Mutating a minibinder against the transition state regulator Abh

The target is the transition state regulator Abh from Bacillales: MKSTGVVKKIDPIGRITIPSKLRRAIDVELKDPVELYTEKDIIILKKYEPIHTCIITGEESEKNLKISDDVILSPKGASIILEEIRERF

The starting minibinder is: SRSRADRLGALFARFARLPGRAGPRLAALFVSLLARRQGISEEEAEERIAAELSGRNRRIFRELVRAWRENPSEPSREERRLLASLQ

Modelled complex:
């Protein structure tokens, strides 16, 4: 575990701002979901990446890409599209 | 049994059966990927895809693209990464 050197106070209604440098370090944008865990006296904040099903192959994997709310592609699912392009065009 | 033309047509027919806006989105992704790979406009890419299809499958493809254009959305962060990584 490594200190960032950042010290923050929790405000009167329980909020804390996550500095932009830390958000970038874990690839989190504003409005992105995060998941909170506890371990003893530590709170862990991670980028929330639910297991989503590839709409083409049915695969469930943390490696799947969310293209839109309706479209999630596994690497294999994406390759099906790319192979059609390569073979035909 | 299956030709290359049949396979492409079957793919778009499958997209059309997907729920919600998934089919239009996948058709638009296909057009964008082709356009980027070949260095052409999306309009030109659409025509090249249509030329490889016949009959009902061409109509299905064009309906998917039309449906996308009626209510397009900005590329997601993940989509932009995909397009950049596949160039």
């Amino acid at each position: 575990m490594k200190s960032t050197g950042v010290v923050k106070k929790i405000d009167p209604i329980g909020r804390i701002t996550i500095p932009s440098k830390l958000r970038r370090a874990i690839d989190v944008e504003l409005k992105d979901p995060v998941e909170l865990y506890t371990e003893k006296d530590i709170i862990i904040l991670k980028k929330y990446e639910p297991i989503h099903t590839c709409i083409i192959t049915g695969e469930e994997s943390e490696k799947n890409l969310k293209i839109s709310d309706d479209v999630i592609l596994s690497p294999k699912g994406a390759s099906i599209i790319l192979e059609e392009i390569r073979e035909r065009f | 049994s299956r030709s290359r033309a049949d396979r492409l047509g079957a793919l778009f027919a499958r997209f059309a059966r997907l729920p919600g806006r998934a089919g239009p989105r996948l058709a638009a992704l296909f057009v964008s990927l082709l356009a980027r790979r070949q260095g052409i406009s999306e309009e030109e890419a659409e025509e090249r895809i249509a030329a490889e299809l016949s009959g009902r499958n061409r109509r299905i493809f064009r309906e998917l693209v039309r449906a996308w254009r009626e209510n397009p959305s900005e590329p997601s962060r993940e989509e932009r990464r995909l397009l950049a990584s596949l160039q």

All structures and binding changes described here come from computer prediction, with nothing measured in the lab.

The first variant is F30M. F30, in the binder's second helix, rests against I81, E84 and I85 of a target helix and against the target's last residue, F89. Predicted affinity is essentially unchanged. Methionine keeps both isoleucines but lets go of E84 and F89, while binder L34 picks up target I85. A flexible hydrophobic side chain appears able to cover the core of this patch. The starting sequence remains the working design.

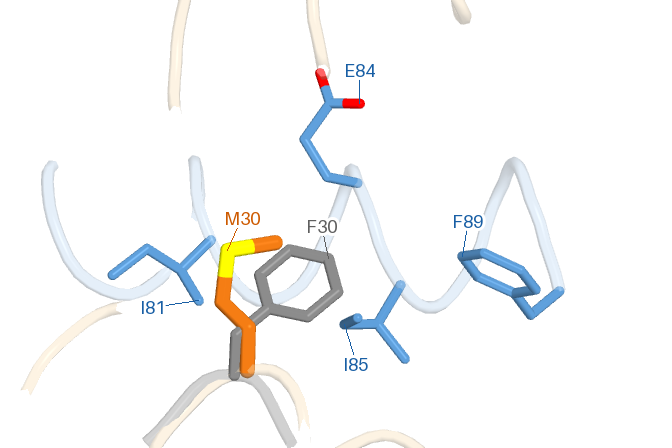
F30M beside target I81, E84, I85 and F89, with the old side chain gray, the new one orange and the target's residues blue. Dashes in these pictures mark polar contacts in a single prediction; some don't hold up in repeat predictions, and the text doesn't count them.

F15W + F30L changes the same position together with F15, a first-helix residue that grazes target I81. The variant is predicted to bind worse and is dropped. The model cannot place it reliably on the target. Tryptophan may crowd the area around I81, or branched leucine may fit less well than methionine, but the two effects cannot be separated.

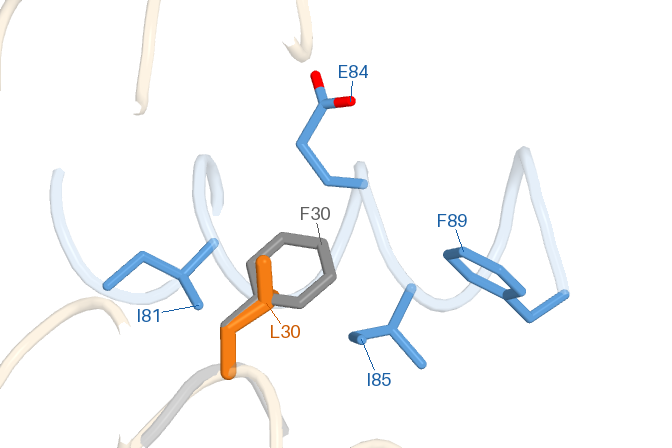
F30L with target I81, E84, I85 and F89.

L86M alters the binder's fifth helix, where L86 lies against target L82. The modelled interface is about as good as before, and the mutation is not kept. Methionine reaches target I85 as well as L82, so an added hydrophobic contact is not necessarily a gain.

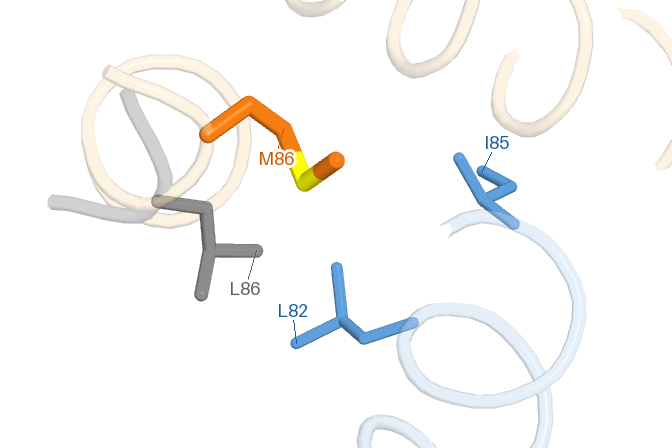
L86M near target L82 and I85, with the old binder laid onto the new pose.

R25A shortens a second-helix arginine that lies along target S68 and V71. Predicted affinity holds steady, and the working design keeps R25. Alanine only brushes target D70 and V71, while binder A22 and L26 find target I55 and I56, respectively. These neighbors may make up for the missing side chain.

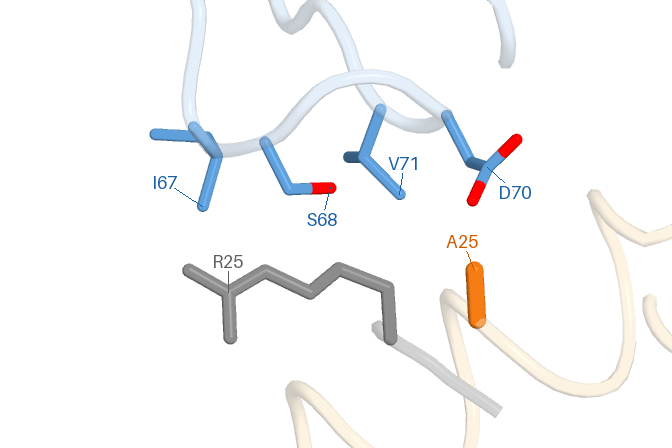
R25A with target I67, S68, D70 and V71.

One turn earlier, R21A replaces a residue that makes a backbone hydrogen bond with target D70. This variant is predicted to bind about equally well and is not adopted. Alanine is left in faint contact with D70, which suggests that neither the bond nor the positive charge contributes much.

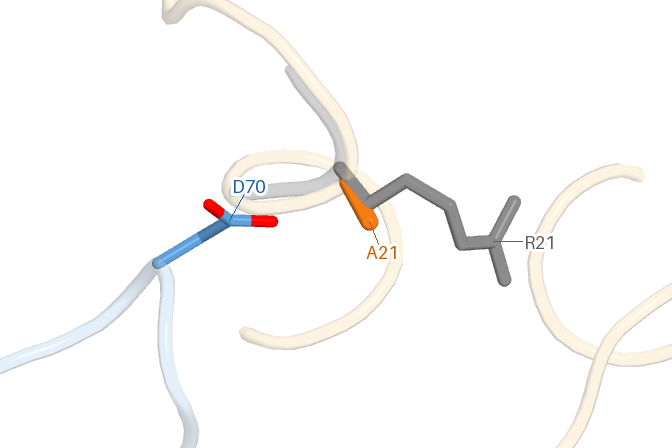
R21A next to target D70.

E78D shortens an acidic side chain in the fifth helix, where glutamate leans on K66 of a target strand. Predicted affinity increases, and D78 enters the working design. Aspartate touches target L65 and forms a hydrogen bond to the backbone of K66. Binder R25 and L29 also gain contact with target I67, and binder L82 with target A78. The shorter side chain probably presents the same charge at a better distance from the strand, letting the surrounding residues settle against the target.

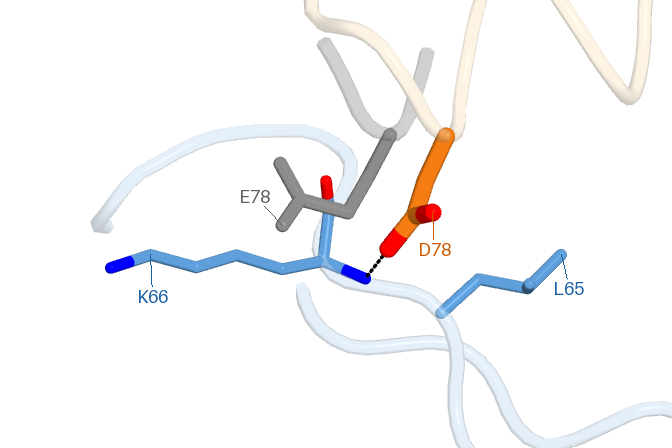
E78D beside target L65 and K66.

A22L enlarges an alanine near the start of the second helix, within grazing distance of target I55, D70 and V71. The modelled interface deteriorates sharply, and A22 stays. No dependable bound arrangement emerges. Light contact can mean a tight space as easily as an empty pocket, and leucine probably does not fit here.

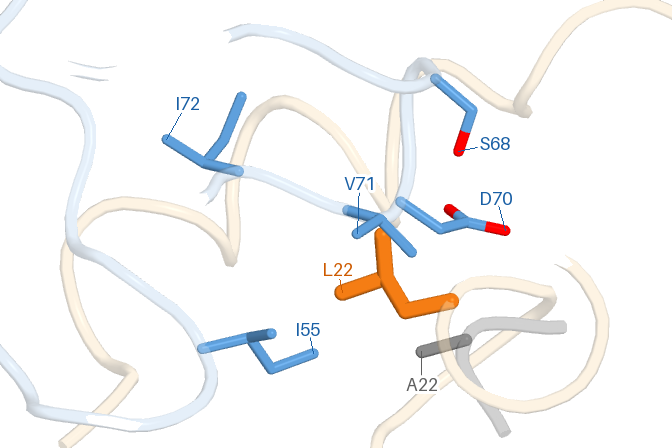
A22L laid onto the earlier design's pose, with target I55, S68, D70, V71 and I72.

L34E puts an acid in place of a second-helix leucine that contacts target F89. The variant is predicted to bind far worse and is discarded. Its position on the target is again uncertain. A likely cause is the cost of stripping water from a charged group to set it beside the nonpolar side chains of target I85 and F89.

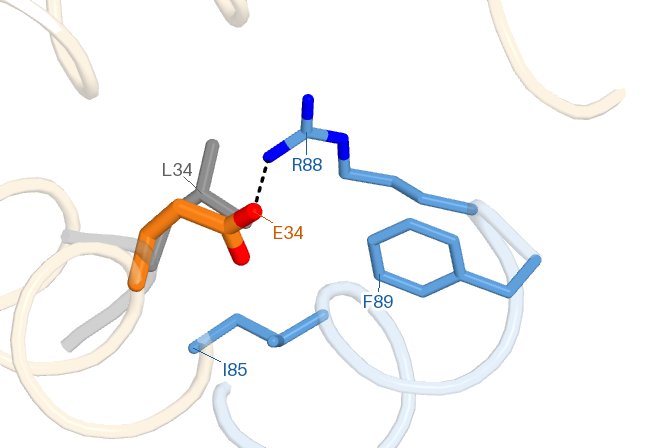
L34E with target I85, R88 and F89.

L82F changes the binder's L82, a fifth-helix residue touching target A78. Predicted affinity decreases, so leucine is retained. The ring reaches target L65, I67, A78 and L82, but binder L26 loses target L73 and binder L29 loses target I67. Phenylalanine seems to gain its contacts at the expense of the second helix.

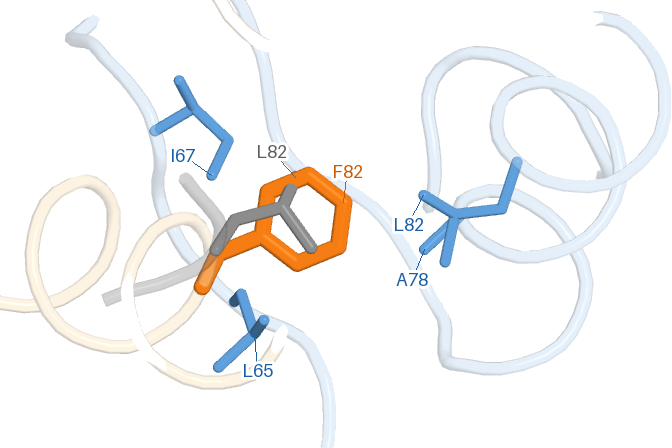
Binder L82F among target L65, I67, A78 and L82.

R4L + R66E replaces two binder arginines. R4, in the opening loop, lies against the like-charged target R88, while R66, in the fourth helix, makes no consistent contact. The modelled interface deteriorates, and neither mutation is kept. L4 only skims target E87 and R88, and E66 stays off the interface. Removing an apparent repulsion is not enough to help this pair, and the contacts do not show which mutation causes the loss.

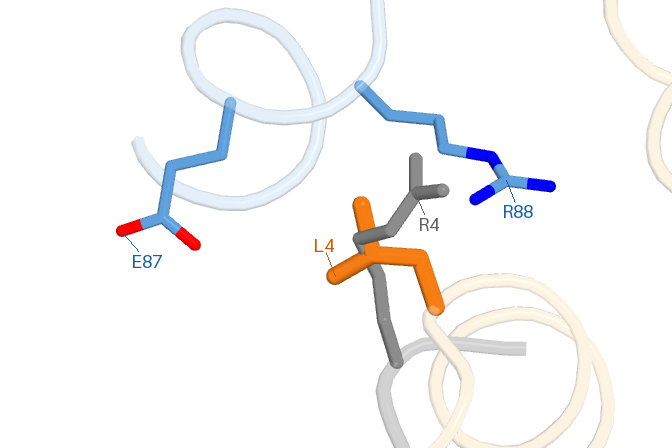
R4L near target E87 and R88.

The next variant is R7S + L18F. R7, in the first helix, forms salt bridges with target E84 and E87, and L18, in the following loop, touches target I55. Predicted affinity increases greatly, and both mutations join the working design. S7 hydrogen-bonds to target E84 and R88, while F18 stays against I55. Binder L8 gains a backbone hydrogen bond with target E84, binder L11 meets the same residue, and binder R4 bonds to the backbone of target E87. Serine may let the first helix sit closer, and the ring may cover I55 better, but this variant cannot divide the credit.

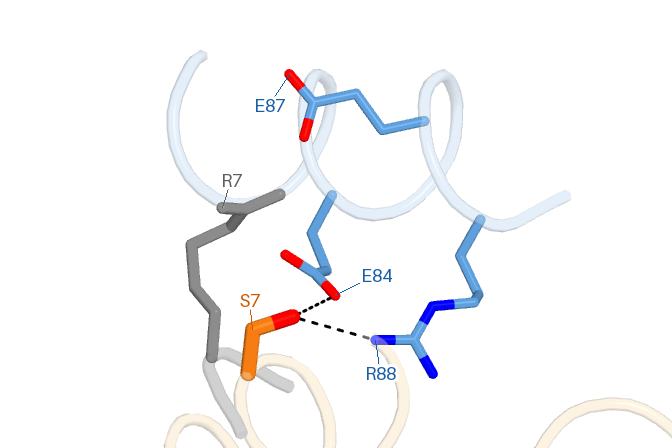
R7S with target E84, E87 and R88.

F30M + L34A changes two neighbors on the second helix. F30 spans target I81, E84, I85 and F89, and L34 now touches I85 and F89. Predicted affinity barely moves, and the working design stays as it is. M30 holds the two isoleucines, A34 has only slight contact, and binder R37 moves against target I85 and F89, perhaps filling in for leucine. In this combination, position 34 tolerates a small nonpolar residue, although it did not accept an acid.

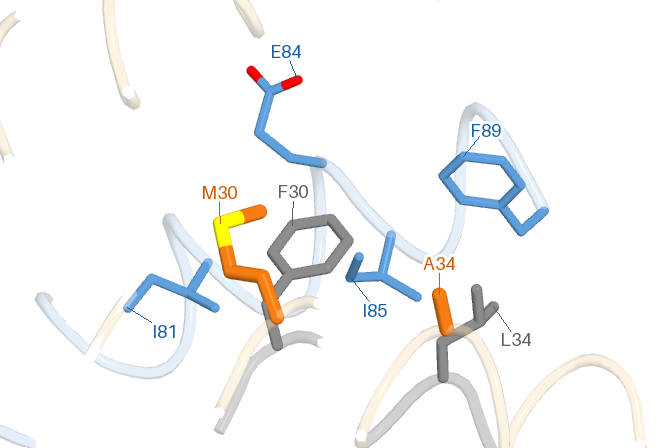
F30M + L34A with target I81, E84, I85 and F89.

S3T + E79L pairs a mutation in the opening loop, where S3 has no lasting target contact, with one in the fifth helix, where E79 rests on target I67. The modelled interface is comparable, and the pair is not carried forward. T3 remains uninvolved. L79 still touches I67, but binder L29 and S76 lose their side-by-side contact with it, which may cancel any benefit of a more hydrophobic partner.

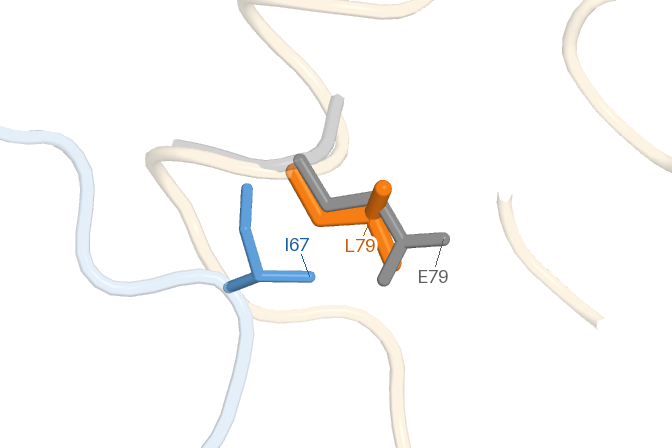
E79L beside target I67.

L8N + F30K changes two residues facing the end of the target chain. L8 contacts target E84, R88 and F89 and has a backbone hydrogen bond with E84, while F30 covers I81, E84, I85 and F89. The variant is predicted to bind much worse and is set aside. The model finds no convincing way to dock it. Polar and charged groups probably suit this largely hydrophobic surface poorly, even with E84 nearby, though either mutation could be responsible.

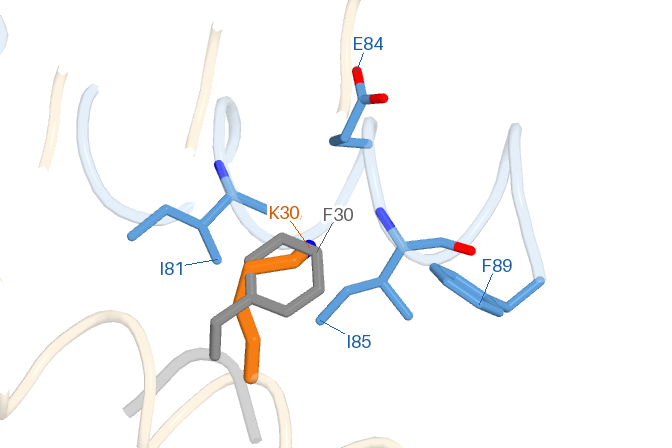
F30K laid onto the earlier design's pose, with target I81, E84, I85 and F89.

L86V returns to the fifth-helix leucine that contacts target L82. The modelled interface improves, and V86 becomes part of the working design. Valine hardly reaches target L82, while binder R25 gains a hydrogen bond to the backbone of target I67 and binder R4 loses its bond to that of E87. Since methionine also served here, the position seems tolerant, and a shorter side chain may allow better seating elsewhere. The local contacts alone do not explain the gain.

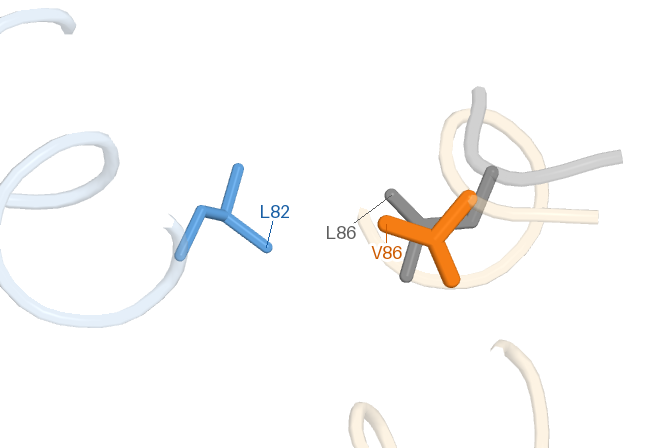
L86V next to target L82.

R4H + R21Y replaces two arginines that make backbone hydrogen bonds, R4 with target R88 and R21 with target D70. Predicted affinity stays level, and both arginines remain. H4 has no regular contact, Y21 only brushes D70, and binder R25 loses its bond to target I67. All these bonds appear dispensable in this variant, in line with the earlier result for R21A.

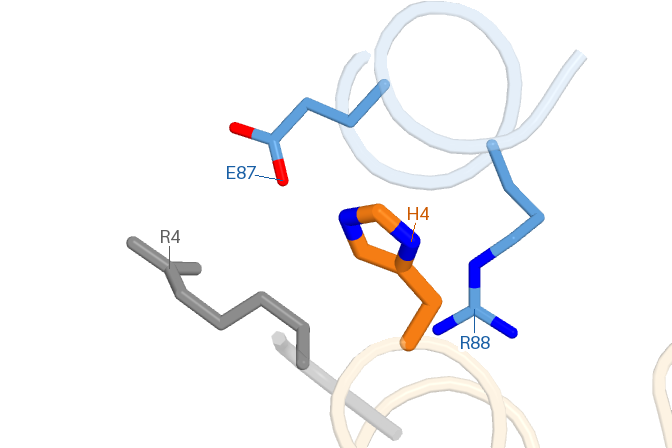
R4H with target E87 and R88.

F30M + E79Q combines methionine at the position covering target I81, E84, I85 and F89 with removal of the charge beside target I67. The variant is predicted to bind worse and is not kept. M30 again holds only the isoleucines, and Q79 still touches I67. Binder F15 loses target I81, and the hydrogen bonds from binder L8 to target E84 and binder R25 to target I67 disappear. F30M was tolerated before, as was leucine at 79, so the loss could reflect glutamine, the combination or the changed background.

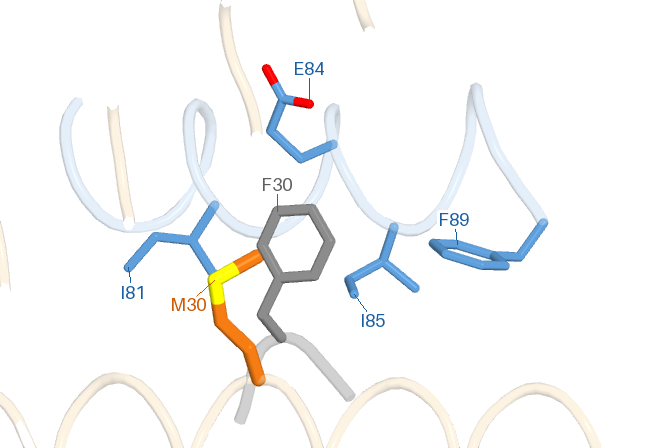
F30M with target I81, E84, I85 and F89.

S7R restores the original arginine in place of the serine that hydrogen-bonds to target E84 and R88. There is no appreciable change in predicted affinity, and S7 stays. The salt bridges with target E84 and E87 return, while binder L8 loses its contact with E84. The two arrangements seem to be an even trade. This points to L18F as the likelier source of the earlier large gain, though it was never tried alone and the design has since acquired V86.

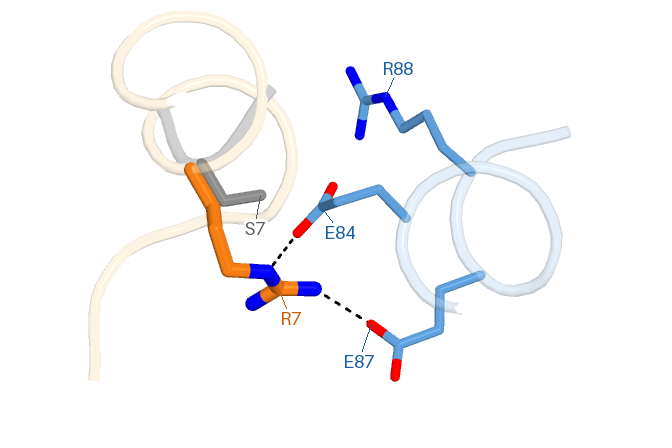
S7R beside target E84, E87 and R88.

L34F places a ring where leucine meets target I85 and F89. Predicted affinity decreases steeply, and L34 is retained. Phenylalanine touches both residues, but binder L8 and F30 lose target F89, and binder Q38 loses its hydrogen bond to the F89 backbone. The bulkier side chain probably displaces F89 from the binder residues that surround it.

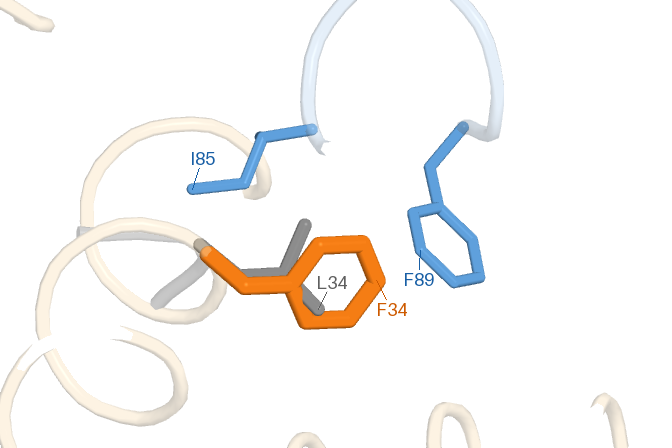
L34F against target I85 and F89.

The best design overall carries R7S + L18F + E78D + L86V. It has a confidently modelled interface and is predicted to bind far better than the start: SRSRADSLGALFARFARFPGRAGPRLAALFVSLLARRQGISEEEAEERIAAELSGRNRRIFRELVRAWRENPSEPSRDERRLLASVQ

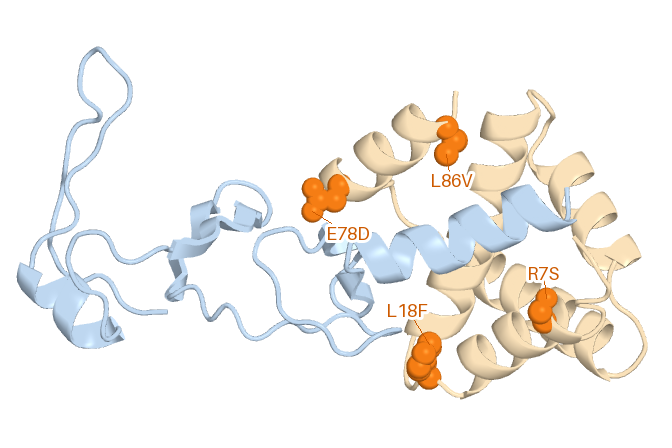
The final complex, with the target pale blue, the binder pale orange and the side chains that differ from the start shown as orange spheres.

The predictions favor a binder that covers target I81, L82, I85 and F89 with well-fitted hydrophobic side chains, supplied here by L8, F15, F30, L33 and L34. Phenylalanine suits binder position 30, with methionine sometimes an adequate substitute. Position 34 favors leucine and can accept alanine alongside M30, but neither an acid nor a ring. Along the target strand at L65 to I67, the model prefers a short aspartate at binder position 78, bonded to the backbone, and leucine over phenylalanine at 82. Compact valine is preferred at 86. Near target I55, the favored combination is a small residue at 22 and, probably, an aromatic one at 18.

Polar positions at the rim leave more freedom, with serine or arginine serving at 7 and several residues at 21. The main things to avoid, according to these predictions, are charge on the hydrophobic patch and extra bulk at binder positions 22, 34 and 82, where a larger side chain can cost its neighbors more than it gains for itself.